# A nanobody against a DUF6894 family protein

The binder covers one face of a helix and a neighbouring acidic loop on its target, a DUF6894 family protein from Phenylobacterium sp. The helix presents isoleucine and methionine side chains among polar and charged ones. All structures and binding effects described here are computed, and none is measured.

Target sequence: MPKFYFHTQDGHVTHDEDGTILPNLASARREAVRISCQMLRMREDEFWLTRSWQMTVTDEVGLVLFPIDVAAHLSPAVAGTLP

Starting nanobody (VHH): QVQLVESGGGLVQAGGSLRLSCAASGRGASNYPIGWFRQAQGKEREFVATINWLDGSTYYTNSVKGRFTISRDDATNTVYLQMNSLKPEDTAIYYCAAAGVYYPRRPMRESNVAYWGQGTQVTVSS

A model of the two together, with the target as the first chain:
């Protein structure tokens, strides 16, 4: 079965060195969402410093299969009044 | 910041049991995967067990499967390691650890630990 790697970035890159064996790409997409949700929960204060978080999913040879990008954008009404 | 405090270590005869506790405190402490590592005299620190707060999933290193059970109490943010059928080779300092990343169904890598406890000694005599 193929192995997938879930690399993350929120200002600094964290490489997944071990990876996860999953049967197919559909399974990797589901796993990526599960991991992303949990990692964002762990970073609820830190996320707002940059308002950006990314996961990049690769195969064993480093071929990028898909990213997941999470971003927050301030409305014009509050821009410049928040940190 | 997450703070981890271990307790429950001690001296026990081979075949005996101990329960270690890891009390986690601080903002967001219940979101971190919690695990146990151990370090025997003269050896590298090694992964023992981990539990994820979100889904309760657990993972154990092979040498402790069937003998050790990791569990949690959400009301007190405390993780327990029940160690049964202890052997002399289980003698080590046991460290509670909180991972800065989440990867289900894998051992916790030491390089991914964000917070460590101070450690508690477990000594198993023959």
């Amino acid at each position: 079965m193929p192995k997938f790697y879930f690399h993350t970035q929120d200002g600094h890159v964290t490489h997944d060195e071990d990876g996860t064996i999953l049967p197919n790409l559909a399974s990797a997409r589901r796993e990526a969402v599960r991991i992303s949700c949990q990692m964002l929960r762990m970073r609820e204060d830190e996320f707002w410093l940059t308002r950006s978080w990314q996961m990049t999913v690769t195969d064993e040879v480093g071929l990028v299969l898909f990213p997941i990008d999470v971003a927050a954008h301030l409305s014009p009404a509050v821009a410049g009044t928040l940190p | 910041q997450v703070q981890l405090v271990e307790s429950g270590g001690g001296l026990v005869q081979a075949g005996g049991s101990l329960r270690l506790s890891c009390a986690a405190s601080g903002r967001g402490a219940s979101n971190y995967p919690i695990g146990w590592f151990r370090q025997a005299q003269g050896k590298e620190r090694e992964f023992v067990a981990t539990i994820n707060w979100l889904d309760g999933s657990t993972y154990y290193t092979n040498s402790v499967k069937g003998r050790f059970t990791i569990s949690r109490d959400d009301a007190t943010n405390t993780v327990y390691l029940q160690m049964n059928s202890l052997k002399p080779e289980d003698t080590a300092i046991y460290y509670c650890a909180a991972a800065g990343v989440y990867y289900p169904r894998r051992p916790m890598r030491e390089s991914n630990v964000a917070y460590w406890g101070q450690g508690t000694q477990v000594t198993v005599s023959s």

Numbering runs sequentially along each chain and follows no antibody scheme. At the start, the binder's CDR1 lies near target R41, M42 and D45, and CDR2 sits beside R34 and Q38. CDR3 crosses target I35 and M39 to reach the loop from D16 to T20. Each mutant is made from and compared with the template, meaning the best design so far.

## The helix face and its flanks

D55->E in CDR2 with Y102->L in CDR3 is predicted to impair binding severely. In the template, both binder residues engage target R34, D55 by a salt bridge and Y102 by a hydrogen bond, while the tyrosine ring rests on I35 and Q38. The mutant cannot be placed reliably on the target. Leucine lacks the ring and hydroxyl, and glutamate moves the charge outward, so either could be responsible.

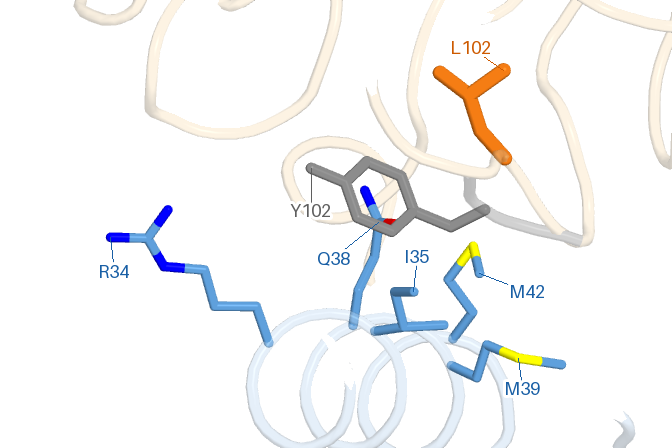
Y102->L beside target R34, I35 and Q38, with the old side chain gray, the new one orange and target residues blue. Throughout, dashed lines are the polar contacts of just the one model drawn; the text follows the consensus of the predictions, so the two can differ.

L54->S in CDR2 with A99->S in CDR3 is predicted to improve binding. Leucine lies against target Q38, whereas serine hydrogen-bonds to it, which may suit that polar amide. Binder position 99 only grazes target M42 before and after. The new bond is a plausible cause, though the replacements are not tested separately. Both enter the template.

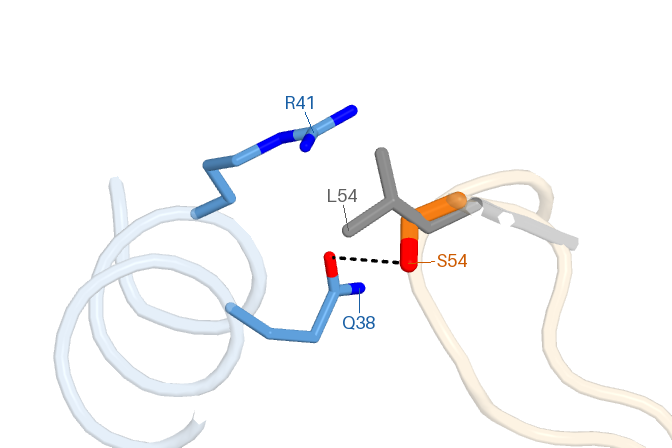
L54->S beside target Q38 and R41.

Combining Y103->W and R106->P in CDR3 is predicted to impair binding greatly. Binder Y103 hydrogen-bonds to the backbone of target F6 and leans on D16 and M39. Binder R106 forms a salt bridge with target D16 and hydrogen-bonds to T20 and the G19 backbone. No dependable binding mode emerges for the mutant. Proline cannot supply the arginine's bonds, and tryptophan may fit poorly in the tyrosine's place.

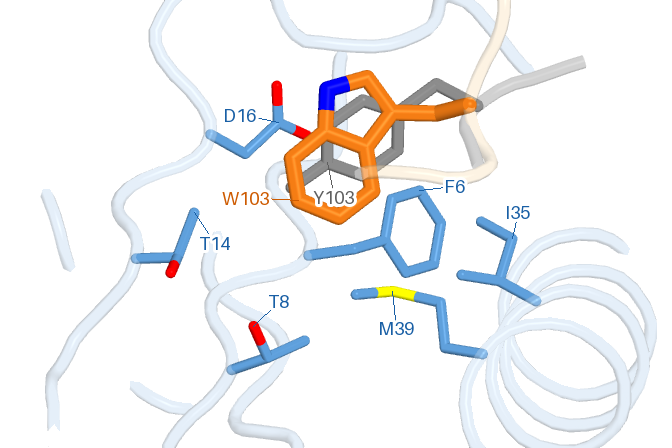
Y103->W among target F6, D16, I35 and M39.

S54->N with Y102->W leaves predicted binding about the same, so neither is kept. Asparagine gives up the hydrogen bond to target Q38 and merely brushes R34. Tryptophan covers target R34, I35 and Q38, as tyrosine does in this template, and binder Y32 gains a hydrogen bond to the M42 backbone. Gains and losses may cancel.

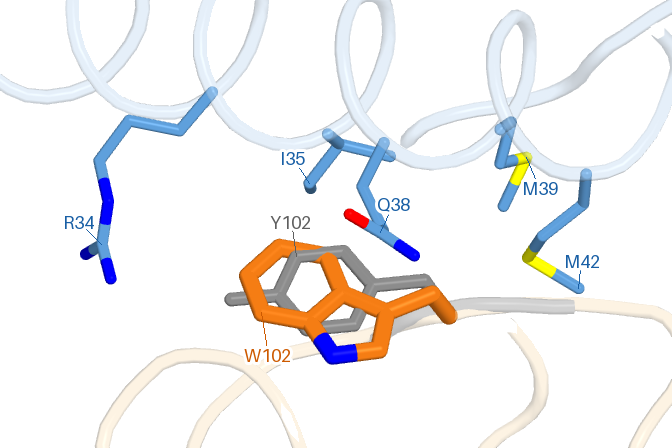
Y102->W over target R34, I35 and Q38.

The mutant carrying N31->D in CDR1 and Y102->F is predicted to impair binding. Aspartate gains a salt bridge to target R41, but loses the asparagine's hydrogen bond to the R41 backbone and its contact with M42. It also brings a negative charge near target E44. Phenylalanine keeps target I35 and Q38 but no longer reaches R34, and binder Y103 comes away from M39. These costs appear to outweigh the new charge pair.

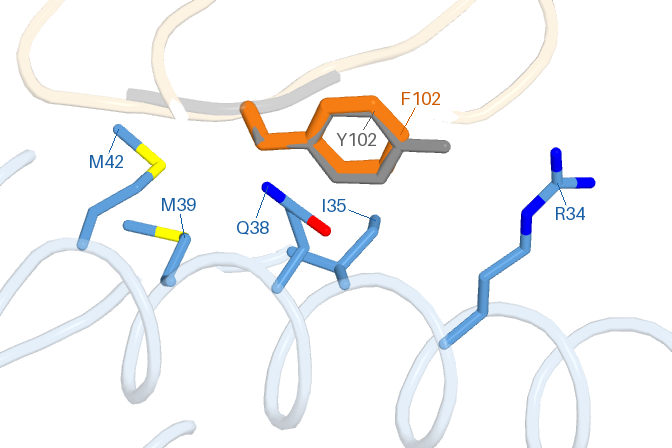
Y102->F beside target R34, I35 and Q38.

Together, Y102->L and R105->G are predicted to impair binding sharply. The template's Y102 ring spans the target helix, and its R105 pairs with target E31, despite lying near the positive R34. The mutant's position on the target is uncertain. Glycine removes that repulsion along with the salt bridge and may loosen CDR3, but leucine could also account for the loss.

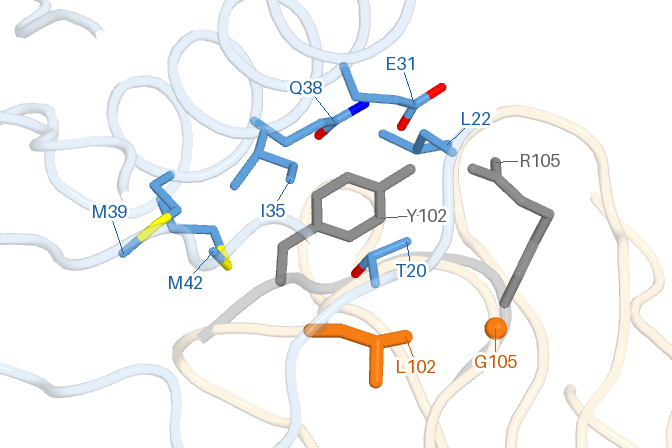
Y102->L and R105->G near target E31, I35 and Q38.

## Along the helix toward target M42

With Y32->F in CDR1 and N52->Y in CDR2, predicted binding is essentially unchanged, and the template stays. Phenylalanine sits against target M42 as tyrosine does, suggesting that the ring is enough for this contact. Binder position 52 makes no lasting contact with either side chain. Binder N31 loses its backbone hydrogen bond to target Q38 without an evident net cost.

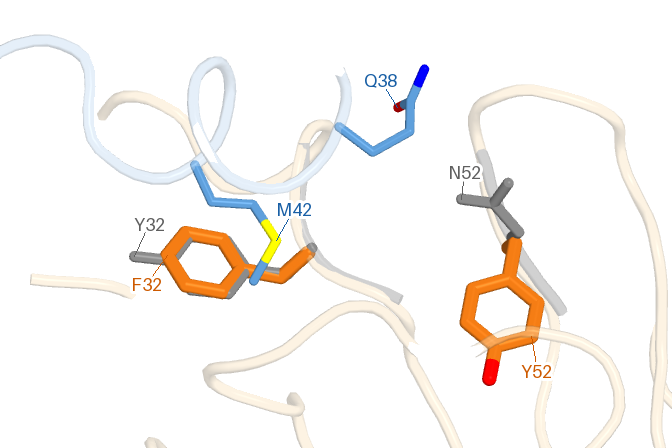
Y32->F and N52->Y with target Q38 and M42.

N31->M plus S99->V is predicted to impair binding heavily. Binder N31 makes hydrogen bonds with target Q38 and R41, while S99 just reaches M42. Methionine lacks the polar amide, and branched valine may crowd the base of CDR3. With no trustworthy complex for the mutant, both explanations remain guesses.

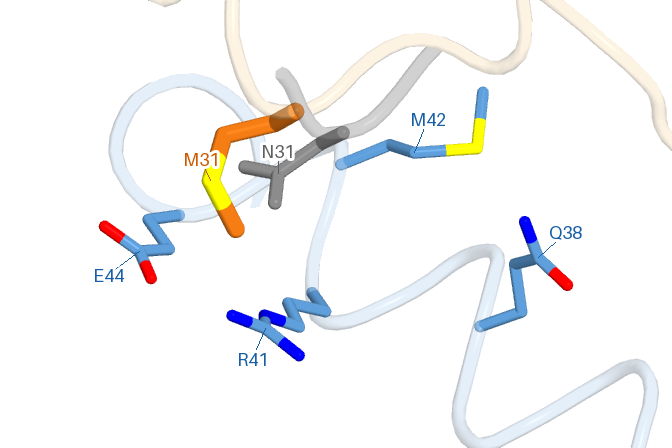
N31->M among target Q38, R41, M42 and E44.

Introducing Y102->F and P104->F is predicted to impair binding severely. Both original binder residues rest on target I35, and the mutant finds no well-defined placement. Proline restricts the backbone, so exchanging it for a bulky aromatic residue may disturb the shape of CDR3. The missing tyrosine hydroxyl may contribute too.

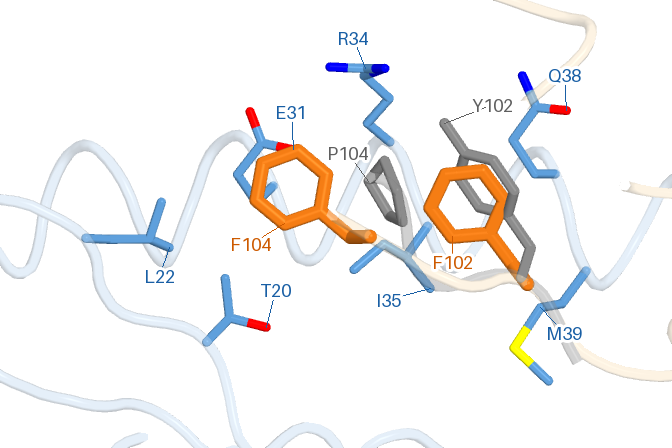
Y102->F and P104->F beside target E31, R34, I35 and Q38.

G100->A with Y102->R is predicted to impair binding by a wide margin. Binder G100 hydrogen-bonds through its backbone to target R43, and Y102 lies across R34, I35 and Q38. The new contacts cannot be established. Arginine would bring positive charge close to target R34, and alanine may hinder a backbone shape that glycine allows.

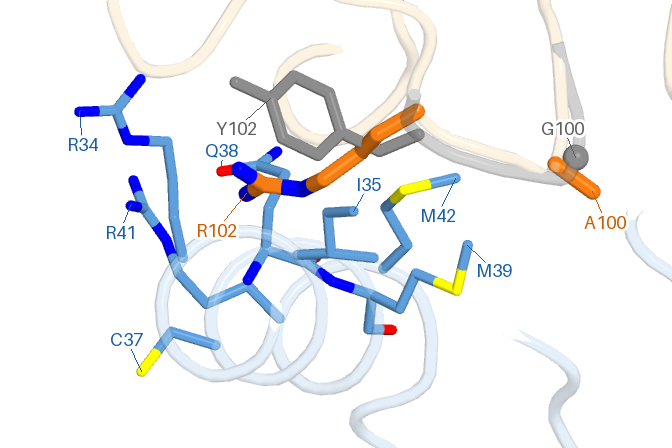
Y102->R and G100->A, laid onto the template's pose, with target R34, I35, Q38 and M42.

The pair P33->F in CDR1 and S99->I is predicted to impair binding greatly. Binder P33 nestles against target M42, which S99 only skims. Although larger hydrophobic groups might seem suited to methionine, no reliable complex results, perhaps because there is too little room for them.

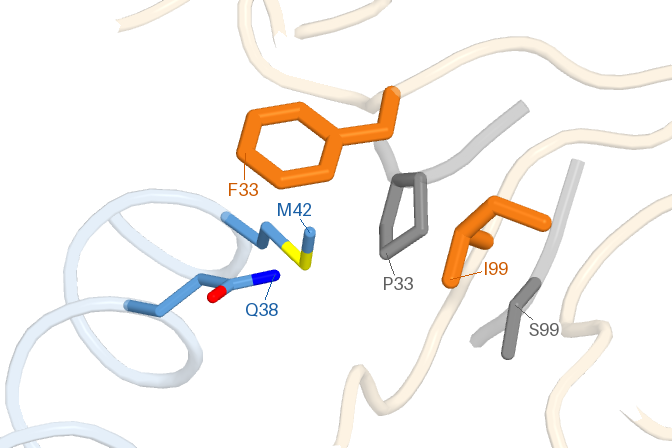
P33->F and S99->I near target Q38 and M42.

W53->A in CDR2 with V113->A in CDR3 is predicted to improve binding, and both join the template. Neither original residue contacts the target steadily. Afterward, A53 lightly touches target Q38, A113 remains out of contact, and binder Y32 gains a hydrogen bond to the M42 backbone. Direct contacts do little to explain the gain, though smaller side chains may let the loops settle differently.

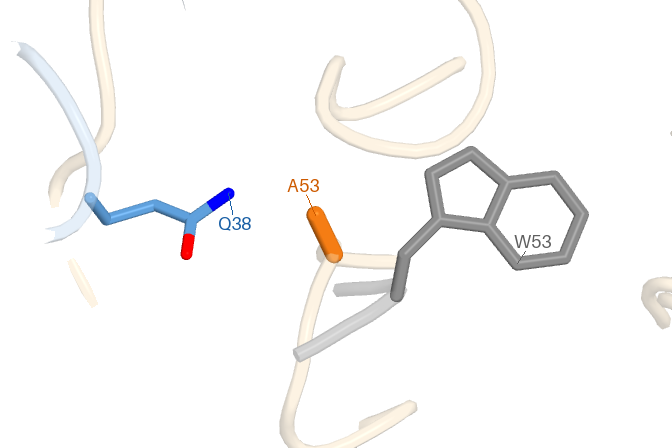
W53->A beside target Q38.

## The acidic loop and the helix edges

D55->N with R109->K in CDR3 makes little difference to predicted binding and is not carried forward. Lysine preserves the arginine's salt bridges to target E17 and D18, suggesting that positive charge is what matters there. Asparagine loses the salt bridge to target R34, and the hydrogen bond that binder Y102 makes to R34 in this template also goes. New contacts from binder R105 to target T20, L22 and E31 may compensate.

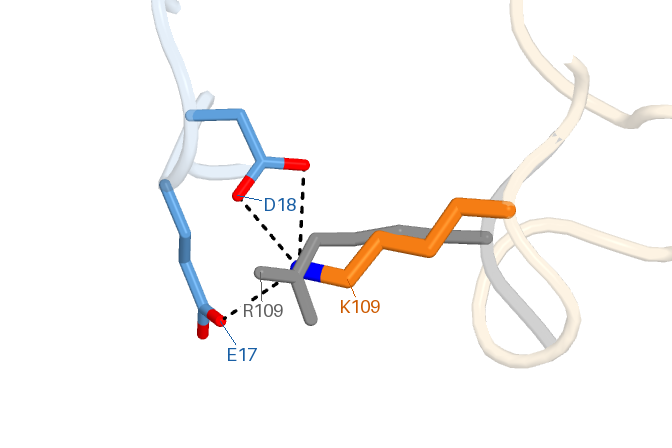
R109->K beside target E17 and D18.

P33->L combined with G100->S is predicted to impair binding. Serine keeps the backbone hydrogen bond to target R43 and adds packing there, but leucine hardly reaches M42. Binder Y32 loses both its packing and its hydrogen bond with M42, and N31 loses its backbone bond to Q38. This loosening of CDR1 seems to outweigh a hydrogen bond gained from binder S54 to target Q38 and a new contact from Y102 to M42.

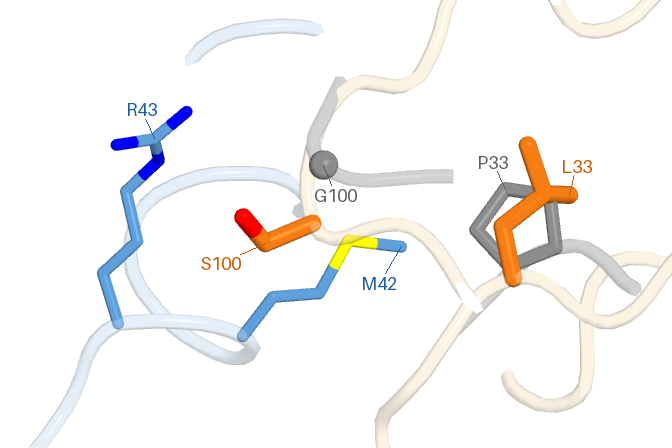
G100->S and P33->L with target M42 and R43.

Making D55->Y and R106->S is predicted to impair binding drastically. The template's salt bridges from these positions to target R34 and D16 are no longer possible, and the mutant has no clear docking position. Serine is probably too short to bridge target D16, G19 and T20, although the bulk of the new tyrosine may also matter.

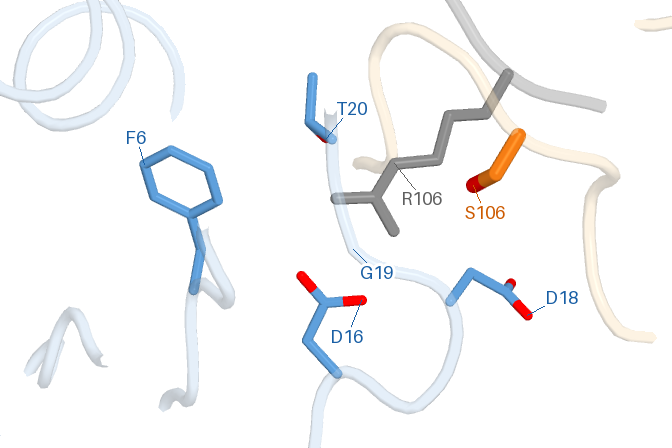
R106->S near target D16, G19 and T20.

S54->Y alongside R106->M is predicted to impair binding severely. Binder S54 makes only glancing contact with target Q38 in this template, while R106 bonds to the acidic loop. The mutant's placement is unresolved. Methionine offers length without arginine's charge or hydrogen-bond donors, a likely cost, but tyrosine could also crowd the helix.

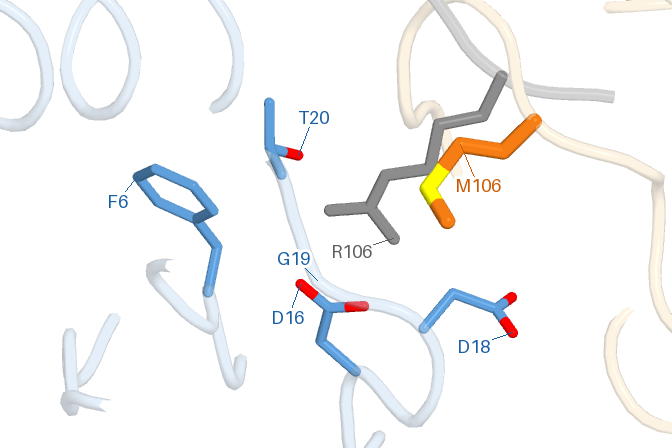
R106->M among target F6, D16, G19 and T20.

R27->H in CDR1 and R109->I together are predicted to impair binding greatly. These binder arginines pair with separate acidic sites on the target, R27 with D45 and R109 with E17 and D18. No convincing complex forms in the prediction. Histidine is mostly neutral and isoleucine is nonpolar, so lost charge pairing is a reasonable explanation.

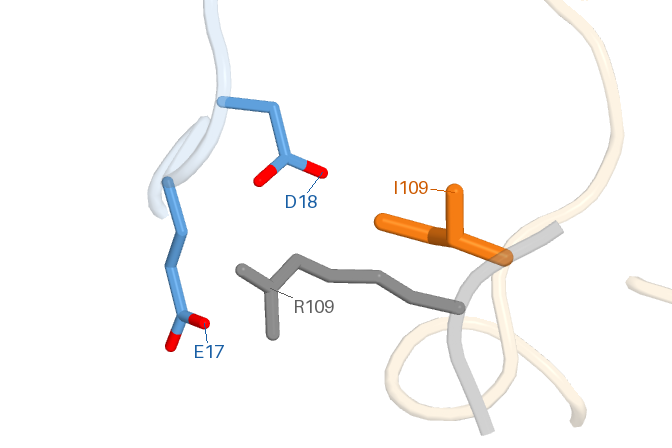
R109->I, laid onto the template's pose, beside target E17 and D18.

## Around target I35 and Q38

S54->V with Y102->W is predicted to improve binding, and this mutant becomes the template. Valine sits against target Q38, which serine scarcely reaches. Tryptophan exchanges the tyrosine's hydrogen bond to R34 for packing and still covers I35 and Q38. The closer fit apparently offsets losing the bond from binder N31 to the R41 backbone, the P33 contact with M42 and the D55 salt bridge to R34. The same tryptophan gives no net gain with N54 in an earlier template, so the benefit may depend on valine or on the intervening alanines.

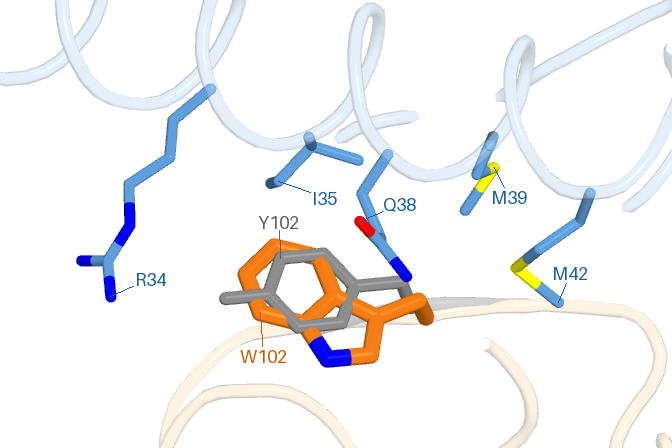
Y102->W with target R34, I35, Q38 and M39.

N31->Q with Y103->S is predicted to impair binding sharply. In the template, binder N31 hydrogen-bonds to target Q38 and R41, and Y103 lies against D16, I35 and M39. The mutant cannot be positioned with any certainty. Serine would leave most of the ring's space empty, and glutamine's extra length may misplace its amide.

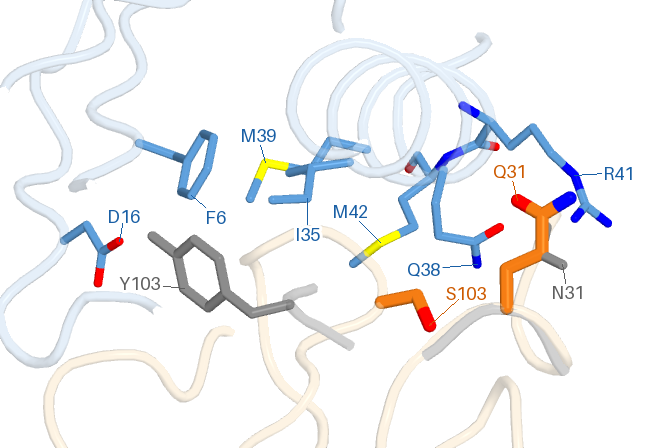
N31->Q and Y103->S, laid onto the template's pose, with target D16, I35, Q38, M39 and R41.

## The whole interface

The best design carries W53->A, L54->V, A99->S, Y102->W and V113->A. It is predicted to bind far better than the starting nanobody, and its interface is modelled with confidence.

Final sequence: QVQLVESGGGLVQAGGSLRLSCAASGRGASNYPIGWFRQAQGKEREFVATINAVDGSTYYTNSVKGRFTISRDDATNTVYLQMNSLKPEDTAIYYCAASGVWYPRRPMRESNAAYWGQGTQVTVSS

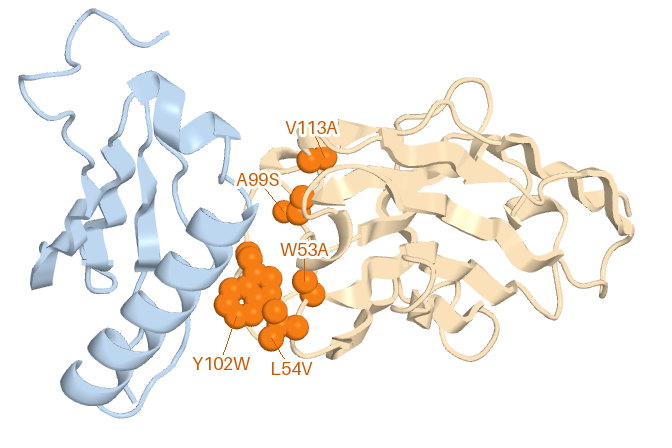
The final complex, with the target pale blue, the binder pale orange and side chains that differ from the start as orange spheres.

Because replacements come in pairs, preferences at single positions are inferences. Over the target helix, the predictions favor aromatic rings in CDR3: tryptophan or tyrosine at binder position 102 across R34, I35 and Q38, and tyrosine at 103 against D16, I35 and M39. Binder G100, V101 and P104 flank these rings and make contacts of their own. In CDR2, the favored combination has alanine at 53 and a compact valine at 54 against target Q38. In CDR1, it keeps N31 for hydrogen bonding, an aromatic ring at 32 against target M42, and proline at 33.

Around this core, the predictions favor positive side chains facing the target's acids: binder R27 at D45, R105 at E31, R106 at D16 and its loop, and arginine or lysine at 109 for E17 and D18. The salt bridge from binder D55 appears dispensable. The changes to avoid are those found in mutants predicted to bind worse: removing these positive charges, putting leucine or arginine at 102, replacing N31 or Y103, and adding hydrophobic bulk at 33, 99 or 104.